The target is a thioredoxin-like protein.

Target sequence: MSSEKIVFFDLPSKEPCVAWSLNPWKTRLLLNYKGLDYETKWIEYPDIKPTLQPHIEPNDTRWPYTIPAIKFPDGTWSQESRRIADLIEKRYPEPSAHLDSPYQSRIEEVVPRAFRPLMAIGLNQIPKRLLNPASVEYWMKDRTDIVGCDLAEHEAKNGGEAAFAAAAPALQEVTAMLKENPDGPFFSGKEVSYADFVWISTLYFFKRIGDDMYEGALNASGDRTVHEIILKAAEPWLKRGDR

Starting nanobody (VHH) sequence: EVQLVESGGGVVQPGGSLRLSCAASGFTLSNYAMYWYRQAAGIERELIASIYMTGSTDYVDSVKGRFTISRDNSENTMYLQMNSLRAEDTGLYYCAKDEDSLLLFFVRTLRDYLVWGQGTLVTVSS

Predicted complex (target, then binder):
Amino acid sequence: MSSEKIVFFDLPSKEPCVAWSLNPWKTRLLLNYKGLDYETKWIEYPDIKPTLQPHIEPNDTRWPYTIPAIKFPDGTWSQESRRIADLIEKRYPEPSAHLDSPYQSRIEEVVPRAFRPLMAIGLNQIPKRLLNPASVEYWMKDRTDIVGCDLAEHEAKNGGEAAFAAAAPALQEVTAMLKENPDGPFFSGKEVSYADFVWISTLYFFKRIGDDMYEGALNASGDRTVHEIILKAAEPWLKRGDR
Amino acid sequence: EVQLVESGGGVVQPGGSLRLSCAASGFTLSNYAMYWYRQAAGIERELIASIYMTGSTDYVDSVKGRFTISRDNSENTMYLQMNSLRAEDTGLYYCAKDEDSLLLFFVRTLRDYLVWGQGTLVTVSS
């Protein structure tokens, strides 16, 4: 059998290039947690469809071809972070990511409620702070189509402290979830699960957008320390974001 | 209160044309992303065309160049112009309304989060 690596398709940032996007980080954390041998192929937004379409069935979403995507050593391709997580867990069961954790459905429901108001800031700031020129035009058009107006106008109306206030209930729910099992840093206490990777990815995404986003989210969370603790605990898996 | 009513389906020969309509009530159509889906027998609904609040459009490859999505804001109606029809275009055609575009980043199946019309049947046969 060839010793070829898993190929992980991820979104680049400006130099120095480090993984930044929420959904791909879920897969990257899982790969790193399991200690799997993979290489990253950075794909700019306009190149996603041409790269994936020959190999992968389209999703029934606004974006039929998305990142994260993965190619396994046997030549199997997949996209969509949860589908990928299921395949990785089945193929490489140890250490388990506990995809059946009772926290999984809970965090999947909460994260969009925190994300939505904060994207009043993020949709306008990500192309400025993080994207290479090749992806800026794609982002501006696609995200303007989603919100129905200019992204700077959208941020002016809905951003700032109002965005953090709107996100606060969801952020405080996650705070409460992290306090349910105080024996360790993760939702279930000492044992990490994919549910934790969902939240860790969300926190790191805010951090990659900028200190204003990250500090604002933590200030709105009701207790920043539980979030700092889980992110600190995840450092071994977060260290590899550039290759 | 929110309603979508499709019309314009029928029987047509291969190579022919049809224009489908989706009359919206209970909301302003141009304030939302709107979609056309189709469903062949025994298959899940498939997204085929999109029109966004900006007026921008997208199509799946199998209909690109043959189908045109459009809207008339004064009539609060969306259309699908279907040209060069093929037998494989046979199916129920549904219009659909987006509820919350920012949730798109987290959904795995868009059709689970849309408001639907009842559908109109298109049959392409000799």
């Amino acid at each position: 059998m060839s010793s070829e690596k898993i190929v992980f398709f991820d979104l680049p940032s400006k130099e120095p290039c480090v993984a930044w996007s929420l959904n791909p980080w879920k897969t990257r954390l899982l790969l790193n947690y399991k200690g799997l041998d993979y290489e990253t192929k950075w794909i700019e937004y306009p190149d996603i469809k041409p790269t994936l379409q020959p190999h992968i069935e389209p999703n029934d979403t606004r974006w039929p071809y998305t990142i994260p995507a993965i190619k396994f050593p046997d030549g199997t391709w997949s996209q969509e972070s949860r589908r990928i997580a299921d395949l990785i867990e089945k193929r490489y069961p140890e250490p388990s990511a506990h995809l059946d954790s009772p926290y999984q459905s809970r965090i999947e429901e909460v994260v969009p409620r925190a994300f939505r108001p904060l994207m009043a800031i993020g949709l306008n700031q990500i192309p400025k702070r993080l994207l290479n020129p090749a992806s800026v035009e794609y982002w501006m058009k696609d995200r303007t189509d989603i919100v129905g107006c200019d992204l700077a106008e959208h941020e002016a109306k809905n951003g700032g402290e109002a965005a953090f206030a709107a996100a606060a209930p969801a952020l405080q729910e996650v705070t409460a979830m992290l306090k349910e099992n105080p024996d360790g840093p993760f939702f279930s206490g000492k044992e990490v699960s994919y549910a934790d990777f969902v939240w860790i990815s969300t926190l790191y995404f805010f951090k990659r957008i900028g200190d204003d986003m990250y500090e604002g989210a933590l200030n709105a969370s009701g207790d920043r320390t539980v979030h700092e603790i889980i992110l600190k605990a995840a450092e071994p898996w977060l260290k590899r974001g550039d290759r | 209160e929110v309603q979508l009513v499709e019309s314009g389906g029928g029987v047509v020969q291969p190579g022919g044309s049809l224009r489908l309509s989706c009359a919206a009530s209970g909301f302003t159509l141009s304030n939302y992303a709107m979609y056309w889906y189709r469903q062949a027998a025994g298959i899940e609904r498939e997204l085929i065309a999109s029109i966004y609040m900006t007026g921008s459009t997208d199509y799946v490859d199998s209909v690109k160049g043959r189908f045109t999505i459009s809207r008339d804001n004064s009539e609060n109606t969306m259309y699908l112009q279907m040209n060069s029809l093929r037998a494989e275009d046979t199916g129920l055609y549904y219009c659909a309304k987006d509820e919350d575009s920012l949730l798109l980043f987290f959904v795995r199946t868009l059709r689970d989060y849309l408001v639907w019309g009842q559908g109109t049947l298109v049959t392409v046969s000799s």

All structures here are computer models, and every effect on binding was predicted from them rather than measured.

## Step 1: L102D and L104P

Two leucines in the binder's CDR3 were swapped together, L102D and L104P (numbering is sequential along each chain). L102 had rested against target R116, and L104 against target R62 and W63. The pair was predicted to be severely damaging. The variant could not be placed reliably on the target. Both swaps removed a leucine's packing surface, and proline may also have distorted the loop, but this step could not apportion the blame.

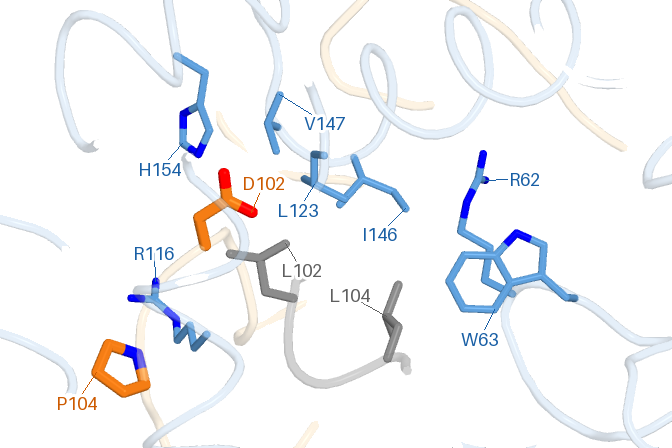
L102D and L104P are laid onto the earlier pose near target R62, W63 and R116, with old side chains gray, new ones orange and target residues blue. The close-ups each come from a single predicted structure, whose polar contacts are dashed; the text goes by what most predictions agree on, which may be fewer bonds.

## Step 2: Y52N

In CDR2, Y52N replaced a tyrosine that hydrogen-bonded to target R62 and lay against both R62 and D145. The calculation disfavored the swap. No dependable binding mode emerged, so I could only infer that a short, polar amide was a poor substitute for the ring's packing.

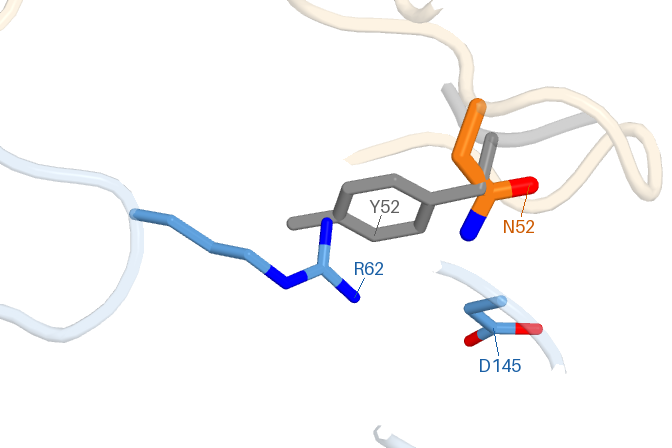
Y52N is shown beside target R62 and D145.

## Step 3: L102Q

L102Q put a neutral amide in place of the CDR3 leucine that leaned on target R116. This was predicted to be damaging, and the model gave no trustworthy placement. Arginine has a hydrocarbon stem beneath its charged tip, which probably suited leucine better than it did a polar side chain.

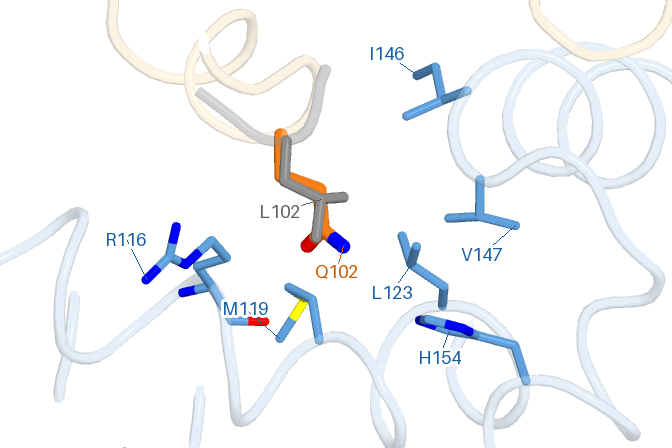
L102Q appears with nearby target residues, including R116, M119 and L123.

## Step 4: M53Y

The binder's M53, in CDR2, lay across target V147 and G148, and M53Y exchanged it for an aromatic residue. The swap was disfavored by the calculation. Its contacts were too uncertain to read, but a flexible methionine may have followed the surface at this helix end more easily than a rigid ring could.

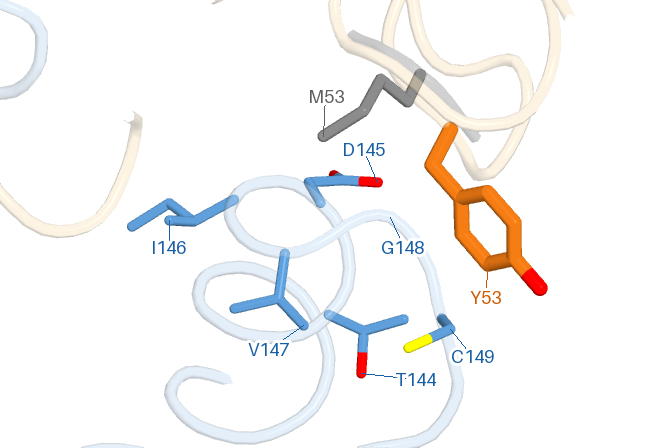
M53Y is drawn against the target segment from T144 to C149.

## Step 5: F105V

F105V shortened a CDR3 residue whose ring sat among target W63, F115, R143 and I146, and whose backbone hydrogen-bonded to target N23. The predicted damage was large. The variant had no convincing docked arrangement, most likely because valine could not reach far enough to fill this largely hydrophobic pocket.

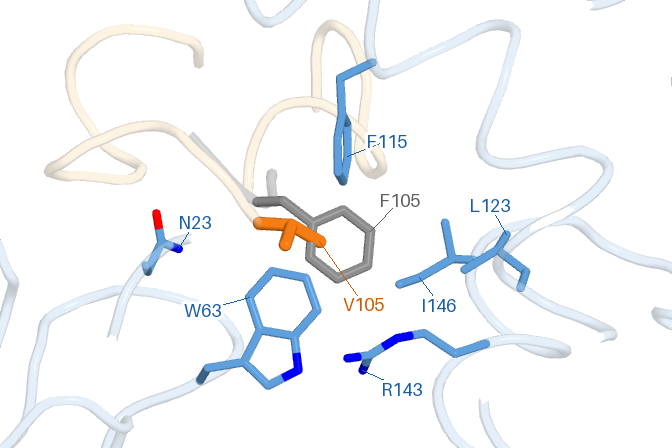
F105V is shown among target N23, W63, F115, R143 and I146.

## Step 6: S56K

S56K put a lysine where a CDR2 serine had hydrogen-bonded to target D145. The calculation disfavored it, leaving the starting design as the current lead. The model did not settle on a placement. Although lysine could in principle pair with the aspartate, it may have been too long for that spot, or been repelled by nearby target K141.

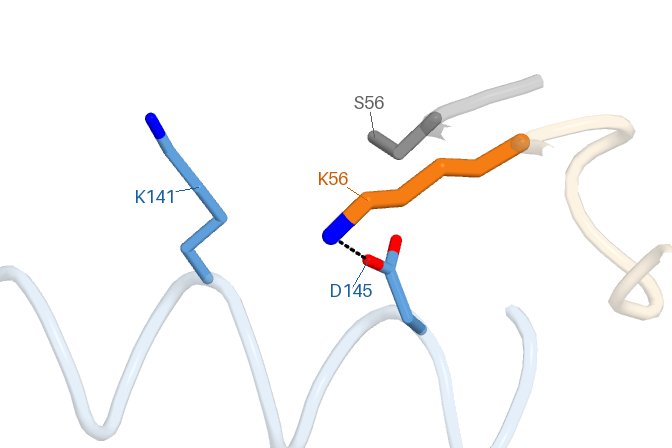
S56K is seen with target K141 and D145.

## Step 7: R108P and T109R

Adjacent CDR3 residues changed in R108P and T109R. R108 had lain against target E80 and R82, while T109 only grazed target D60. The pair was predicted to be tolerated, with about no net change, and was not carried forward. P108 made only glancing contact with target D60 and T61, and R109 likewise with D60. Either the lost packing mattered little or the two swaps offset each other.

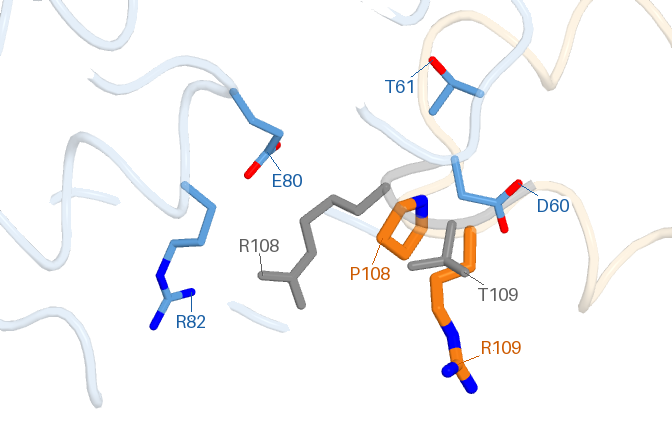
R108P and T109R are shown with target D60, T61, E80 and R82.

## Step 8: T109R

T109R was made alone, replacing the CDR3 threonine at the edge of target D60. It was predicted to be advantageous, and this variant became the current lead. R109 merely brushed target D60 and T61, so direct contacts did not explain the gain. Comparison with step 7 suggested that R108P had carried a cost that cancelled this benefit.

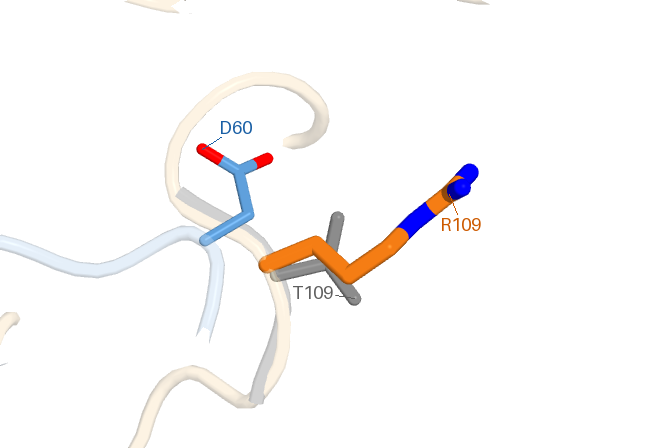
T109R is drawn next to target D60.

## Step 9: D100Y

D100Y replaced a CDR3 aspartate that both packed against target R116 and formed a salt bridge with it. The calculation strongly disfavored the swap. Y100 still lay against the arginine, but the salt bridge was gone, and binder R108 now came close to the like-charged target R82. Loss of the charge pair was the likeliest cause, since packing alone apparently could not replace it.

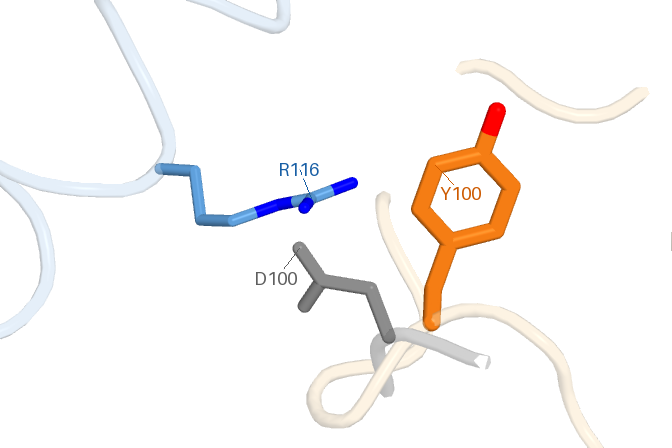
D100Y is shown with target R116.

## Step 10: R109S

R109S exchanged the CDR3 arginine, in light contact with target D60 and T61, for serine. The calculation favored it, and S109 was carried forward in the current lead. Serine touched the same residues just as lightly, but binder L103 gained packing against target R116, and binder L110 gained a backbone hydrogen bond to target D60. Because arginine and serine both improved on threonine, charge was an unlikely explanation. Perhaps the loop settled better without a β-branched residue here, and better still with a small one.

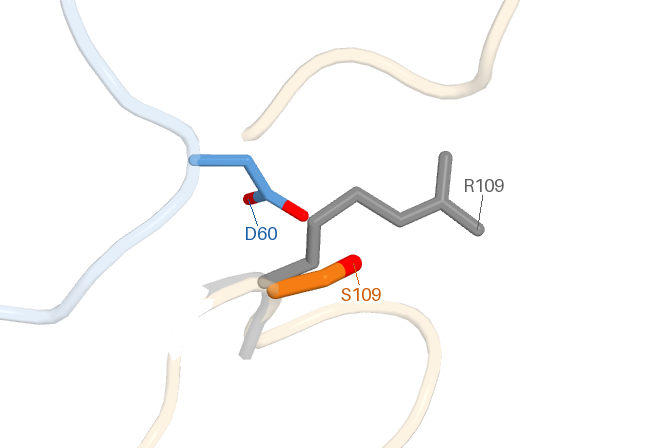
R109S appears beside target D60.

## Step 11: L104G

L104G removed the CDR3 side chain that lay on target R62 and W63. This was predicted to be damaging. Glycine scarcely reached W63, and packing was also lost between binder L103 and target R116, and between binder L110 and target D60. The leucine probably supplied contact surface, while glycine's flexibility may have loosened the surrounding loop.

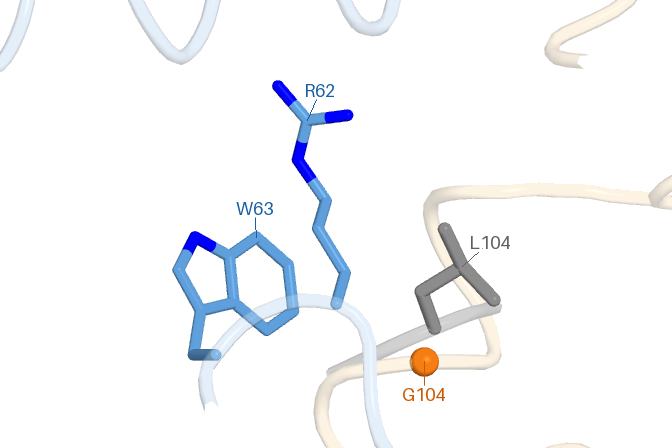
L104G is shown against target R62 and W63.

## Step 12: V107A

V107A trimmed a CDR3 valine that had only marginal contact with target T61. The swap was predicted to be highly damaging. A107 kept that faint contact, but the two interactions gained in step 10, from binder L103 and L110, disappeared. I took this to mean that the valine helped shape the loop, positioning its neighbors while contributing little to the interface itself.

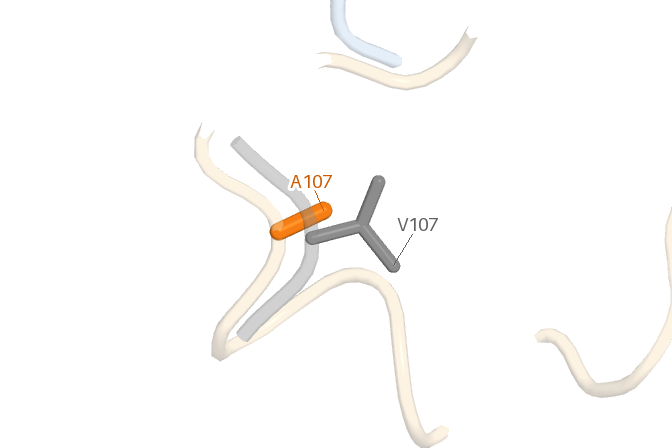
V107A is shown with no target residue close enough to be drawn.

## Step 13: L102D

L102D, this time alone, put an aspartate in place of the CDR3 leucine against target R116. It was heavily disfavored by the calculation, and no reliable complex was obtained. An acid near an arginine might seem attractive, but aspartate is costly to strip of water and needs the right geometry to repay that cost. Together with L102Q, the result pointed to a need for hydrophobic packing here.

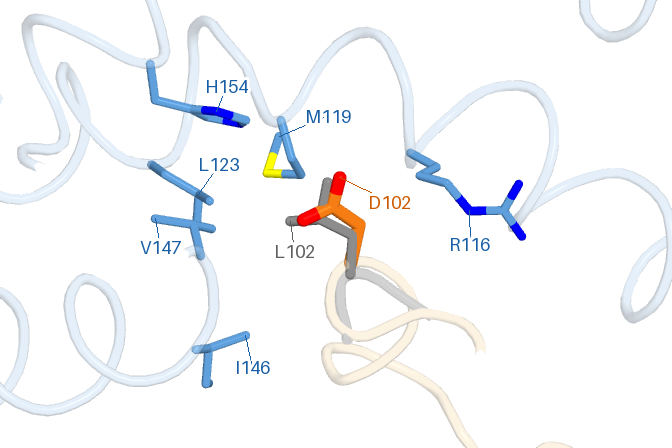
L102D is drawn with target residues including R116, M119, L123 and I146.

## Step 14: R108A and L110F

R108A and L110F were combined in CDR3. In the current lead, R108 lay against target E80 and R82 and formed a salt bridge with E80. L110 rested on target D60 and T61, its backbone hydrogen-bonded to D60. The calculation strongly disfavored the pair. A108 hardly reached E80, and F110 retained only the packing with T61. Binder Y37 also lost its hydrogen bond to target D60, and binder L103 its packing with target R116. The missing salt bridge or a bulky ring disturbing the D60 region could each have been responsible.

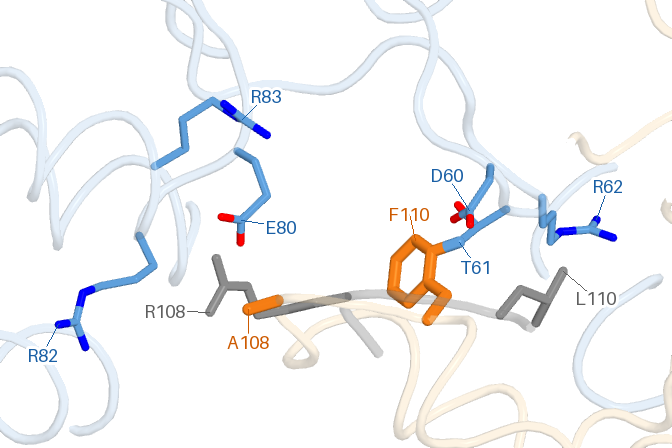
R108A and L110F are shown near target D60, T61, E80 and R82.

## Step 15: T54M and V107A

T54M in CDR2 was paired with V107A in CDR3. T54 had packed against target T144 and D145 and hydrogen-bonded to D145, while V107 skimmed target T61. Together they were predicted to be very damaging. M54 touched target T144, D145 and G148, with a backbone hydrogen bond to D145, and A107 still skimmed T61. Elsewhere, binder Y52 lost its hydrogen bond to target R62, and binder M53 and R108 lost packing with target V147 and E80, respectively. V107A had been strongly disfavored alone, so T54M could not be judged.

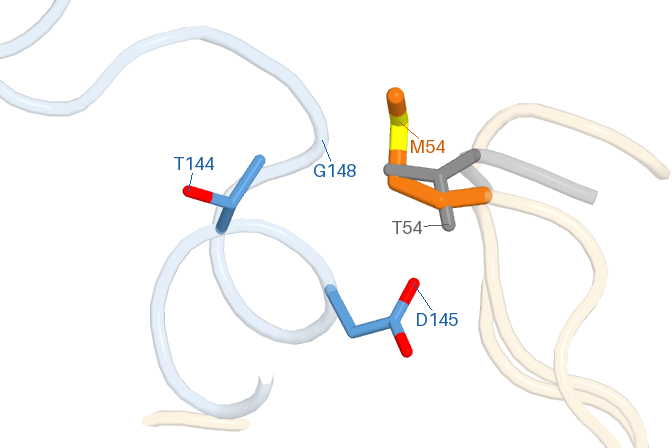
T54M is seen with target T144, D145 and G148.

## Step 16: D100N

D100N replaced the CDR3 aspartate salt-bridged to target R116 with its neutral amide counterpart. Severe damage was predicted. N100 made only slight contact with R116. Binder L102 gained packing against target F115 and M119, but binder S101 and L103 lost theirs with target I146 and R116, respectively, and binder L110 lost a backbone hydrogen bond to target D60. Since asparagine is nearly the same shape as aspartate, this result and D100Y both implicated the negative charge.

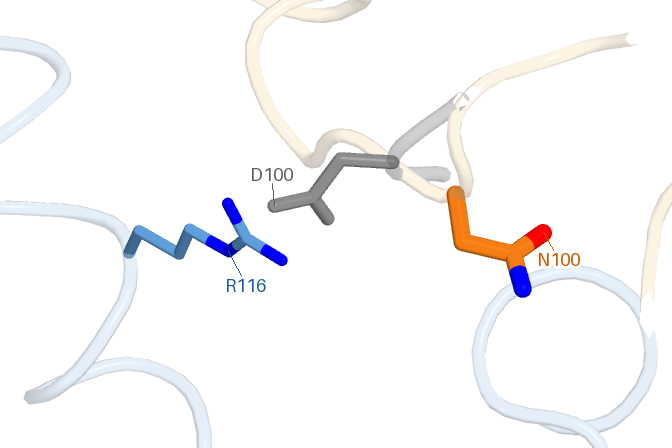
D100N is drawn beside target R116.

## Step 17: A33I and Y52T

A33I enlarged a CDR1 residue with no consistent target contact, while Y52T shortened the CDR2 tyrosine that lay on target R62 and D145 and hydrogen-bonded to R62. The combination was predicted to be advantageous and became the current lead. I33 just reached R62, and T52 kept only the packing with D145. Binder S101 gained a hydrogen bond to the backbone of target I146, while binder F105 lost its packing against that residue. Isoleucine may have filled space vacated by the ring, which would fit the poor showing of Y52N, but neither swap was tested alone.

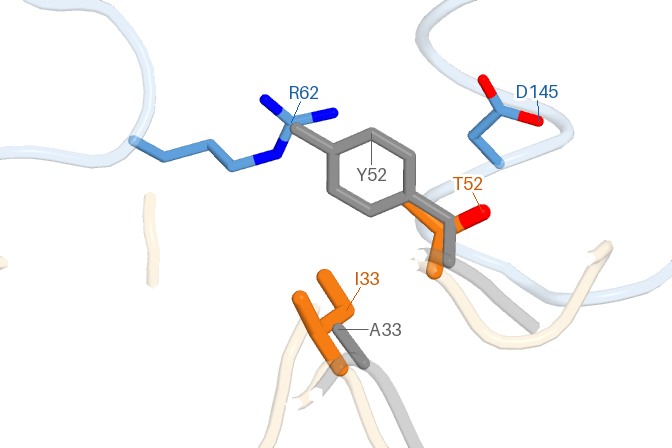
A33I and Y52T are shown with target R62 and D145.

## What the predictions favor

The best design came from step 17 and carried A33I, Y52T and T109S relative to the start. The calculation strongly favored it over the starting nanobody, and its interface was modelled with confidence.

Final sequence: EVQLVESGGGVVQPGGSLRLSCAASGFTLSNYIMYWYRQAAGIERELIASITMTGSTDYVDSVKGRFTISRDNSENTMYLQMNSLRAEDTGLYYCAKDEDSLLLFFVRSLRDYLVWGQGTLVTVSS

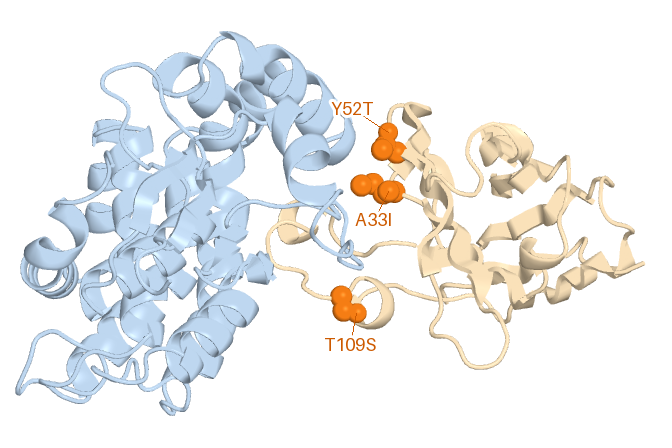
The whole final complex is shown with the target pale blue, the binder pale orange and the side chains that differ from the start as orange spheres.

Against this target, the predictions favored a hydrophobic CDR3 core flanked by charge pairs. Binder L102 and L103 covered target R116, L104 lay on target R62 and W63, and the rings of binder F105 and F106 gathered around target F115. Leucine was preferred at 102 and 104, and the large ring at 105. Binder position 100 appeared to need an acid facing target R116. Binder R108 and R111 paired with target E80 and D60, respectively, and D60 was further held by binder Y37 and the L110 backbone. The roles of binder Y37, L103, F106 and R111 rested on modelled contacts alone.

In CDR2, the preferred arrangement was a flexible M53, with small hydroxyl-bearing residues at 52, 54 and 56 around target D145, although T52 was tested only alongside I33. Binder positions with little target contact also counted, with valine favored at 107 and serine at 109, probably through loop shape.

The predictions argued against neutralizing binder position 100, making 102 polar, shrinking 104, 105 or 107, or combining R108A with L110F. They also disfavored asparagine at 52, tyrosine at 53 and lysine at 56.